# Side-chain swaps in a minibinder against Ribonuclease HI

The target is an archaeal Ribonuclease HI.

Target sequence: MKIKDFQDARKRSFLSTSAKIASKNKGVRQGLEVQVLSGALQQKMKIWIDGSGWNGRESKFAVVFEDGRIVQEATREKKTNNVMEYESLIKALESCKEGDEIFTDSQLLVGHVLGGWKVRKKHLLPYVQKAQKLVGEKKVKLTWVPREKNKAGKLFE

Starting binder: QMSREARRYLREQMRETRRQQWQQLRAQGYSRAQVREFLRETMDVRKFIDLFNDDGDREDAIEAAAAQLVSAMGNDPEFGEEEARDFLRRNAQ

Folding the sequences together gives this model.
Amino acid sequence: MKIKDFQDARKRSFLSTSAKIASKNKGVRQGLEVQVLSGALQQKMKIWIDGSGWNGRESKFAVVFEDGRIVQEATREKKTNNVMEYESLIKALESCKEGDEIFTDSQLLVGHVLGGWKVRKKHLLPYVQKAQKLVGEKKVKLTWVPREKNKAGKLFE
Amino acid sequence: QMSREARRYLREQMRETRRQQWQQLRAQGYSRAQVREFLRETMDVRKFIDLFNDDGDREDAIEAAAAQLVSAMGNDPEFGEEEARDFLRRNAQ
Repeated sequence: MKIKDFQDARKRSFLSTSAKIASKNKGVRQGLEVQVLSGALQQKMKIWIDGSGWNGRESKFAVVFEDGRIVQEATREKKTNNVMEYESLIKALESCKEGDEIFTDSQLLVGHVLGGWKVRKKHLLPYVQKAQKLVGEKKVKLTWVPREKNKAGKLFE
Repeated sequence: QMSREARRYLREQMRETRRQQWQQLRAQGYSRAQVREFLRETMDVRKFIDLFNDDGDREDAIEAAAAQLVSAMGNDPEFGEEEARDFLRRNAQ
């Protein structure tokens, strides 16, 4: 397999599998251990995000908060899957409090925001810049999870 | 415009993410040279250096960015601070 295949961030089997294993091991263990750290001090909210591009009728996204809040938005504008993933991320970042943790099943989001990956599609640059700013300012943890563990994705089924 | 504190937090999370990516690629059997090529192909070097430029001193920013790259690349004996600085300078142009 050639290294250049990593530049196509959609390529799922190789990089996706690697990221899933590392992120899952860290995230799953940390979820349990967060409760052990200090019961009185852990007020961080967990938030799941997912976006779905144009399906012939609409483009949409969802944000699911651990406390039960749900934000769903749809548009008649034709947007790509990646744009809608970013819309969900920005919505979560604007709504979250300092120290919150956001979960995504998008390898592209993690690669662009935290992996330092080149942003090949220019229209995504404003999203990446805004996300990085908010992650840094609000000290947000952005964590990858497999699709089957993404609570926001269940809203589209 | 991010504050210095916000950039520091983002840089640390990025270091952790790249370290995990390095570990995963190596665990899948990619050589150290292949991981270095992956870095060259995927990294937006100019923007990365800018995250370390707190005071407008680009050489200090390159040194700080290089130190983080060395940390993120694991124990690669062929990618020390001098190699990381050269990589950053060549790929920021």

All structures and binding effects described here are computed predictions, and none is an experimental finding.

## 1. E5->A

Adding E5->A to the binder is predicted to make binding much weaker. In the starting design, our current lead, E5 sits in helix 1, where it packs against the target's K139 and forms a salt bridge with it. Alanine has neither the reach nor the charge to do this, which may explain why no reliable bound structure emerges.

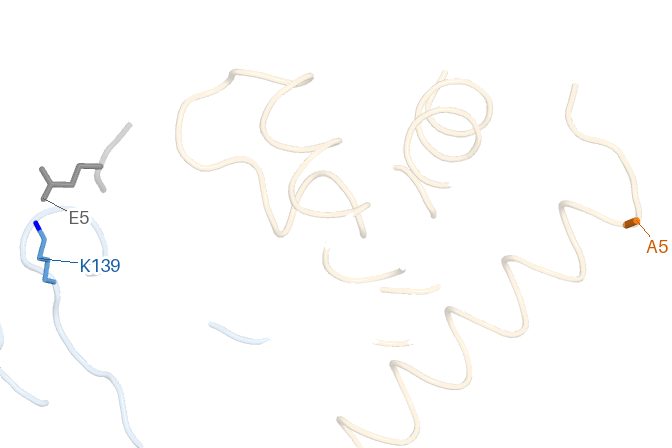
E5->A overlaid on the lead's pose near target K139, with the old side chain gray, the new one orange and target residues blue. Here and below, any dashes link polar atoms that lie close in one sampled model; the description keeps to bonds found in a majority of the models.

## 2. T42->P

If T42->P is tested, it is expected to come out far behind the current lead. T42, in helix 2, makes a backbone-to-backbone hydrogen bond with the target's K118. Proline lacks an amide hydrogen and restricts the chain, so it may disturb this pairing. The variant finds no convincing placement on the target.

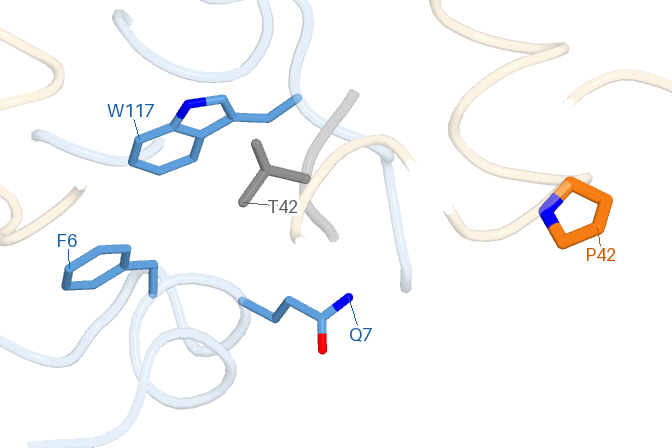
T42->P overlaid on the lead's pose, with target F6, Q7 and W117.

## 3. Y30->V

The Y30->V variant is predicted to bind much less strongly than the current lead. From a binder loop, Y30 rests against the target's M1 and F6. Valine is probably too short to replace the aromatic ring there, and the modelled complex becomes uncertain.

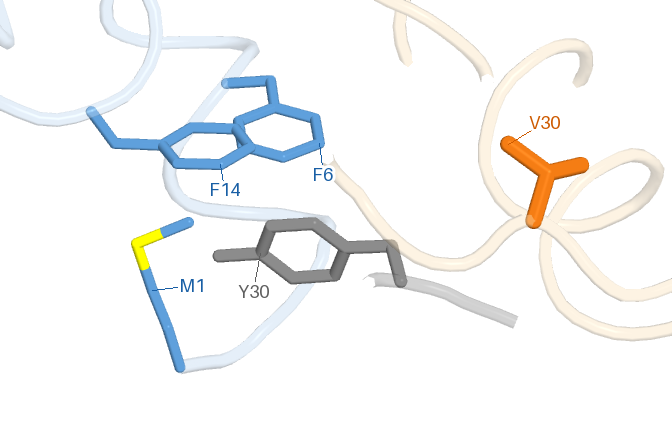
Y30->V overlaid on the lead's pose, with target M1, F6 and F14.

## 4. Y9->E/M14->V/R18->I

Adding Y9->E/M14->V/R18->I, all in helix 1, is predicted to weaken binding. Y9 packs against the target's V135, K139 and V140 and hydrogen-bonds to the backbone of the last two. Glutamate loses those bonds and packs only on G136 and K139.

V14 keeps methionine's contact with target L114. I18 gives up arginine's hydrogen bond to the backbone of target G115 and only grazes that residue, while the binder's T17 now packs on it. Losing the tyrosine is a plausible cause, but the three effects cannot be separated.

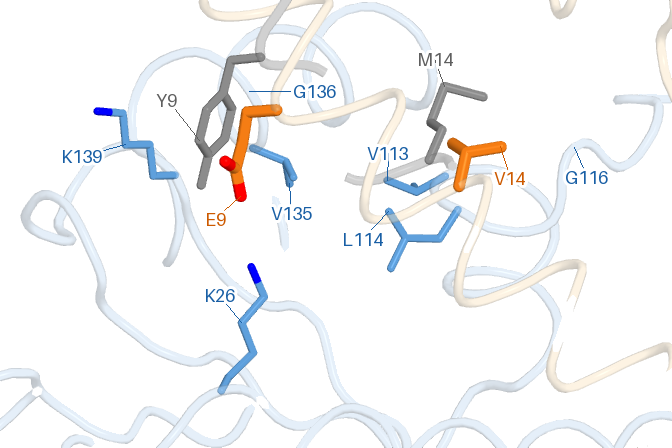
Y9->E and M14->V, with target residues including L114, V135, G136 and K139.

## 5. R32->E

If R32->E is tested, it is expected to fall far behind the current lead. R32, in helix 2, has no lasting contact with the target, yet reversing its charge leaves no dependable binding mode. The contacts do not explain this result.

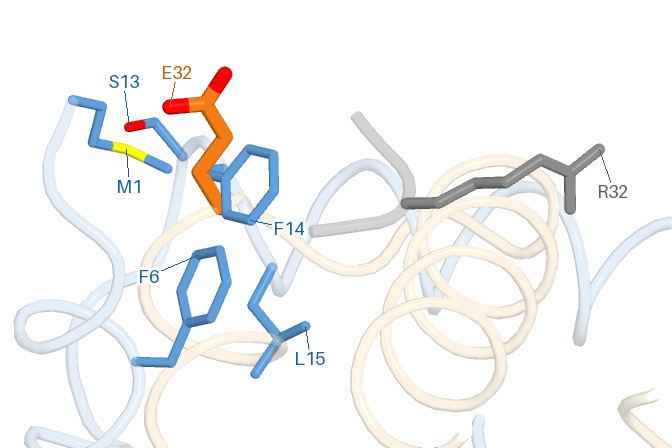
R32->E overlaid on the lead's pose, with target residues including M1, F6 and F14.

## 6. E5->F/M14->L/K47->R

For E5->F/M14->L/K47->R, predicted binding is much weaker than for the current lead. Phenylalanine cannot form E5's salt bridge to target K139. The other swaps are milder: M14 lies against target L114, and K47, in helix 3, only brushes target L125 and Q129. No reliable complex emerges, which fits the loss of E5 without clearing the other two swaps.

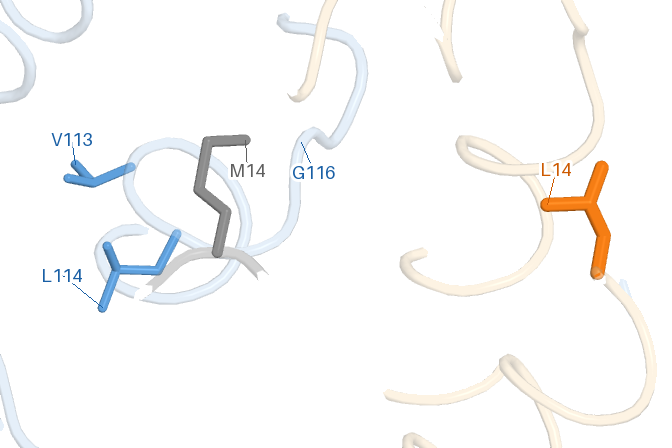
M14->L overlaid on the lead's pose, with target V113, L114 and G116.

## 7. L25->M

Adding L25->M is predicted to make binding tighter. L25, in helix 1, packs against the target's F6 and F14. The more flexible methionine holds no persistent target contact, and the binder's Y30 also loses its packing on F6. These losses do not explain the gain, though they suggest that these particular contacts are dispensable. This variant becomes the current lead, and later variants carry M25.

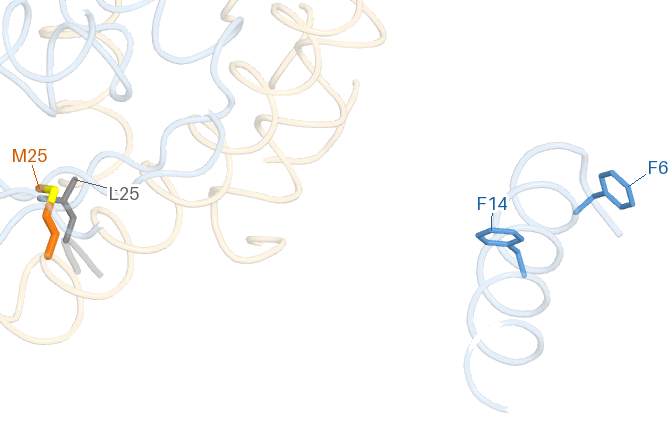
L25->M, with target F6 and F14.

## 8. D44->N

If D44->N is tested, it is expected to trail the current lead by a wide margin. D44, in the loop after helix 2, packs against the target's K118 and shares a backbone hydrogen bond with G116. Asparagine is similar in shape but neutral, and the binder's placement becomes uncertain. The negative charge may matter beside the lysine, or may help shape the binder's loop.

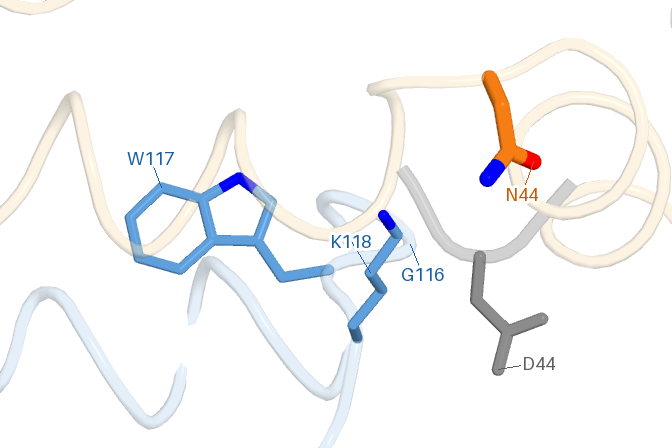
D44->N overlaid on the lead's pose, with target G116, W117 and K118.

## 9. K47->Y

The K47->Y variant is predicted to bind far less strongly than the current lead. Lysine makes only glancing contact with target L125 and Q129, yet an aromatic ring in its place yields no convincing complex. So little contact offers no clear explanation. Both tyrosine and the earlier arginine are bulkier than lysine, so space may be limited.

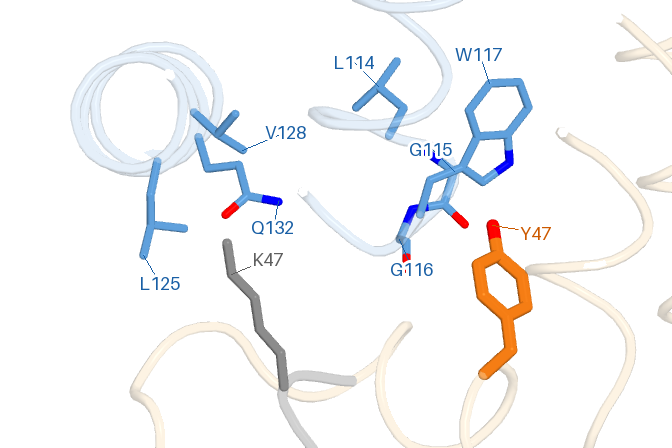
K47->Y overlaid on the lead's pose, with target residues including W117, L125 and Q132.

## 10. Q1->L/L10->M/F38->V

Adding Q1->L/L10->M/F38->V is predicted to make binding weaker. At the binder's N-terminus, either residue just skims target K133. In helix 1, L10 packs on target Q132, and methionine extends this to L114, V135 and G136. In helix 2, F38 lies against target W117, whereas valine keeps no regular contact. Losing the aromatic packing may outweigh methionine's wider reach, although no swap is isolated.

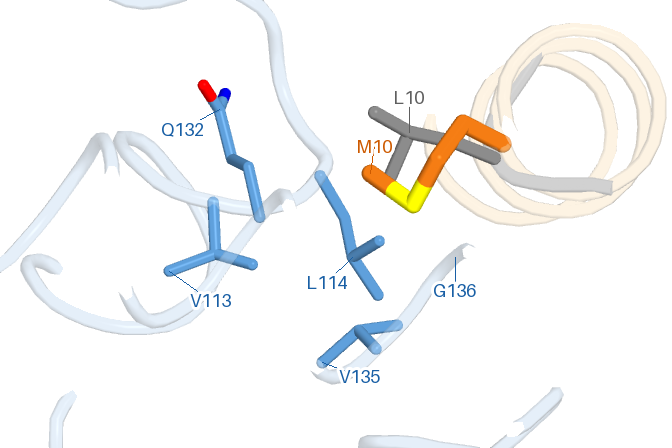
L10->M, with target residues including L114, Q132, V135 and G136.

## 11. E5->Y

If E5->Y is tested, it is expected to finish far behind the current lead. Tyrosine offers bulk and a hydroxyl group, but no negative charge to pair with target K139, and no dependable bound structure results. With both a small and a large neutral residue faring badly as single swaps, the salt bridge looks important.

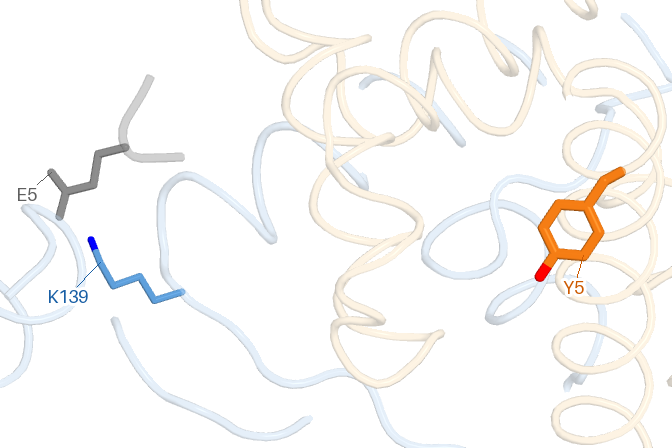
E5->Y overlaid on the lead's pose, with target K139.

## 12. E5->W/M14->E/Q21->E

Predicted binding for E5->W/M14->E/Q21->E is far weaker than for the current lead. Tryptophan again removes the salt bridge to target K139. The glutamates place charges in helix 1, where M14 packs on the target's hydrophobic L114 and Q21 lightly touches W117. The complex is no longer well defined, but losing E5 could account for that alone.

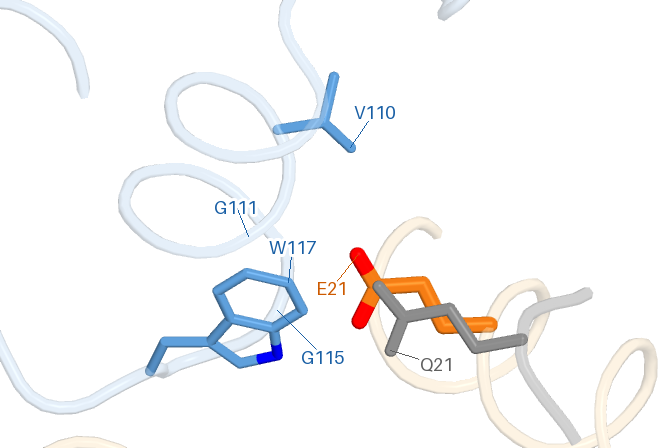
Q21->E overlaid on the lead's pose, with target V110, G111, G115 and W117.

## 13. M43->Y

Adding M43->Y is predicted to weaken binding greatly. M43, in the loop after helix 2, only grazes target G116 and K118. Tyrosine packs against G115 and G116, but elsewhere the binder's M2, Y9 and Q13 lose their packing on target Q132, V135 and K141, respectively. The ring may shift the binder, gaining local contact at the expense of the fit along helix 1.

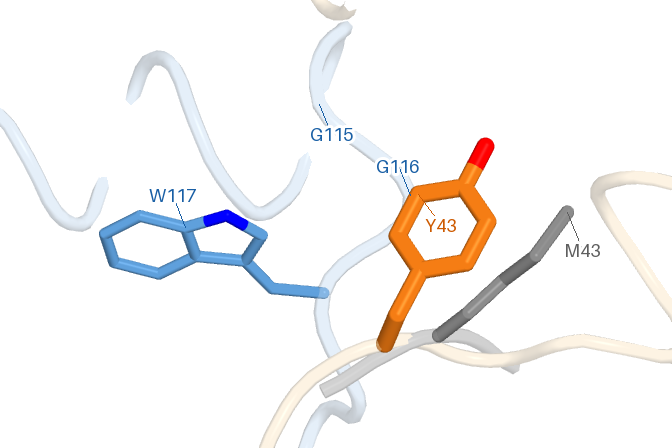
M43->Y, with target G115, G116 and W117.

## 14. M2->E/L10->R/E41->R

If M2->E/L10->R/E41->R is tested, it is expected to land far behind the current lead. M2, in the N-terminal loop, packs on target Q132 and K133, while glutamate hardly reaches Q132. R10 keeps leucine's contact with Q132 and adds G136. In helix 2, R41 retains glutamate's backbone hydrogen bonds to target K118 and R120 and adds packing on I3.

Meanwhile, the binder's A6, Y9 and Q13 lose their packing on target E137, V135 and K141, respectively. Charges at the formerly hydrophobic positions 2 and 10 may unsettle helix 1, though the cause is not isolated.

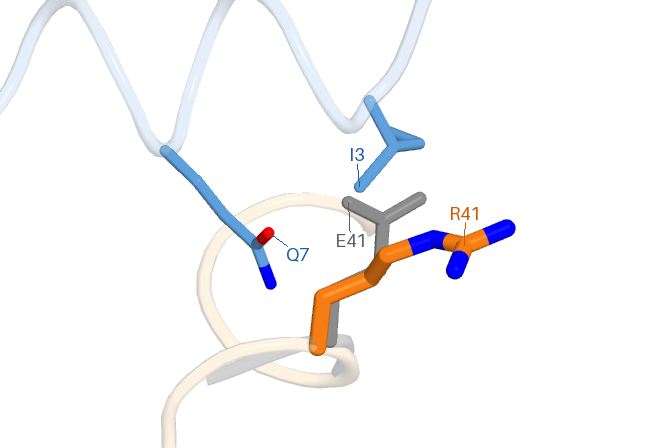
E41->R, with the previous binder overlaid on the new pose near target I3 and Q7.

## 15. Q1->Y/Y9->D/T42->M

The Q1->Y/Y9->D/T42->M variant is predicted to bind much more weakly than the current lead. Q1 has little contact with target K133 to lose. Aspartate, however, is probably too short to reproduce Y9's packing and hydrogen bonds around target K139 and V140. Methionine replaces the compact T42, which packs on target W117 and pairs with the K118 backbone. No reliable placement is found, and any of the swaps could contribute.

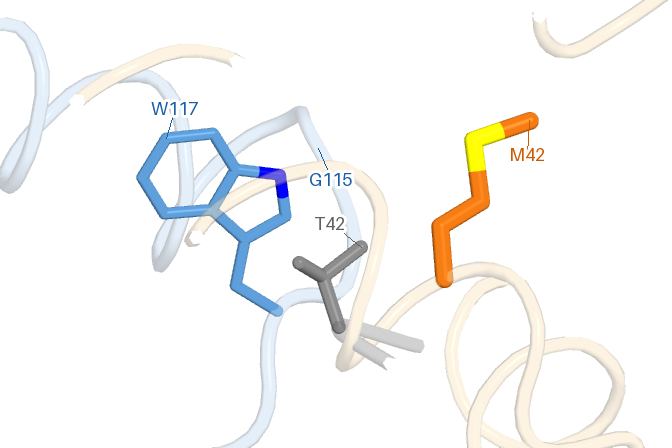
T42->M overlaid on the lead's pose, with target G115 and W117.

## 16. L10->E

Adding L10->E is predicted to make binding much weaker. Leucine packs against target Q132, close to the hydrophobic L114 and V135, and glutamate leaves the binding mode uncertain. Burying a charge here is probably costly, a reading that also fits the earlier variant containing R10.

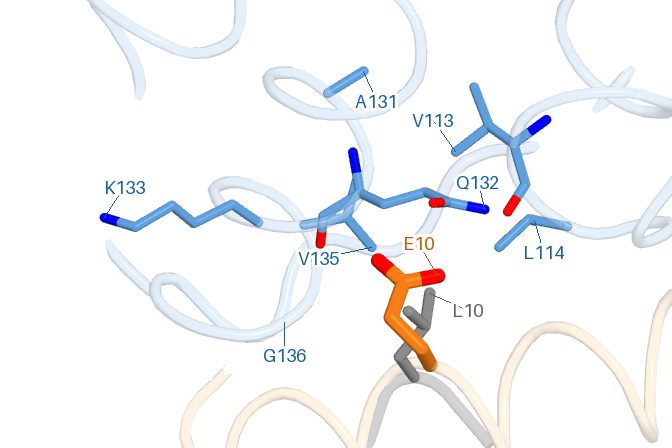
L10->E overlaid on the lead's pose, with target residues including L114, Q132 and V135.

## 17. R18->I/Q34->E/E41->R

If R18->I/Q34->E/E41->R is tested, it is expected to come out ahead of the current lead. I18 trades arginine's hydrogen bond to the target's G115 backbone for packing on that glycine, whose lack of a side chain may let a nonpolar group approach closely. Position 34, in helix 2, has no lasting target contact before or after. R41 keeps the backbone hydrogen bond to target K118 but loses the one to R120. The binder's Q13 also loses its packing on target K141 and its hydrogen bonds to the V140 and L142 backbone.

The contacts do not readily explain the gain, and no single swap can take the credit. R18->I and E41->R each appeared earlier in a variant predicted to be weaker, showing how little a combined result says about its parts. All three swaps are kept.

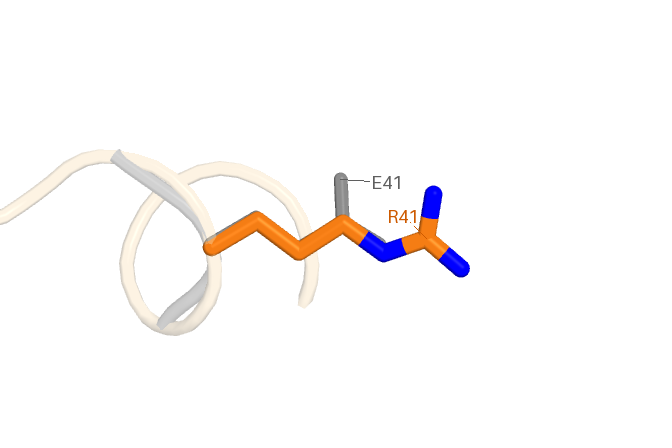
E41->R, with the previous binder overlaid on the new pose and no target residue close enough to be drawn.

## The best design

The best design carries R18->I/L25->M/Q34->E/E41->R. It is predicted to bind far better than the starting binder, and its interface is modelled with confidence.

Final sequence: QMSREARRYLREQMRETIRQQWQQMRAQGYSRAEVREFLRRTMDVRKFIDLFNDDGDREDAIEAAAAQLVSAMGNDPEFGEEEARDFLRRNAQ

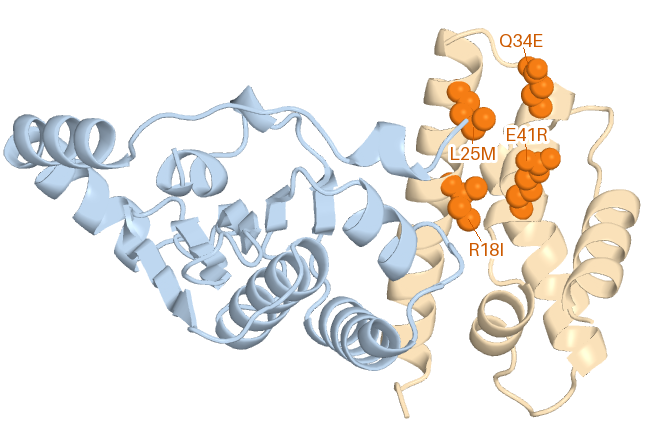
The whole final complex, with the target pale blue, the binder pale orange and the side chains that differ from the start as orange spheres.

## What this target wants from a binder

Along binder helix 1, the predictions favor glutamate at position 5, paired with target K139, and tyrosine at 9, packing on V135 and hydrogen-bonding to the K139 and V140 backbone. They favor leucine at 10 against target Q132. In the best design, the small A6 fits against target G136 and E137, while Q13, M14 and T17 surround L114 and I18 covers G115.

The second anchor is the target's loop from G116 to K118. Here the predictions favor backbone hydrogen bonds from binder positions 41, 42 and 44, with a compact threonine at 42 and a negatively charged aspartate at 44. An aromatic F38 packs on target F6 and W117, though its value, like that of Y9, is inferred from combined swaps.

The predictions disfavor neutral residues at 5, charge at 10, proline at 42 and tyrosine at 43 or 47. They also favor keeping Y30 and R32 and using methionine at 25, although none of these holds a steady target contact in the best design. Added contacts alone are a poor guide, and the favored designs keep both anchors in place.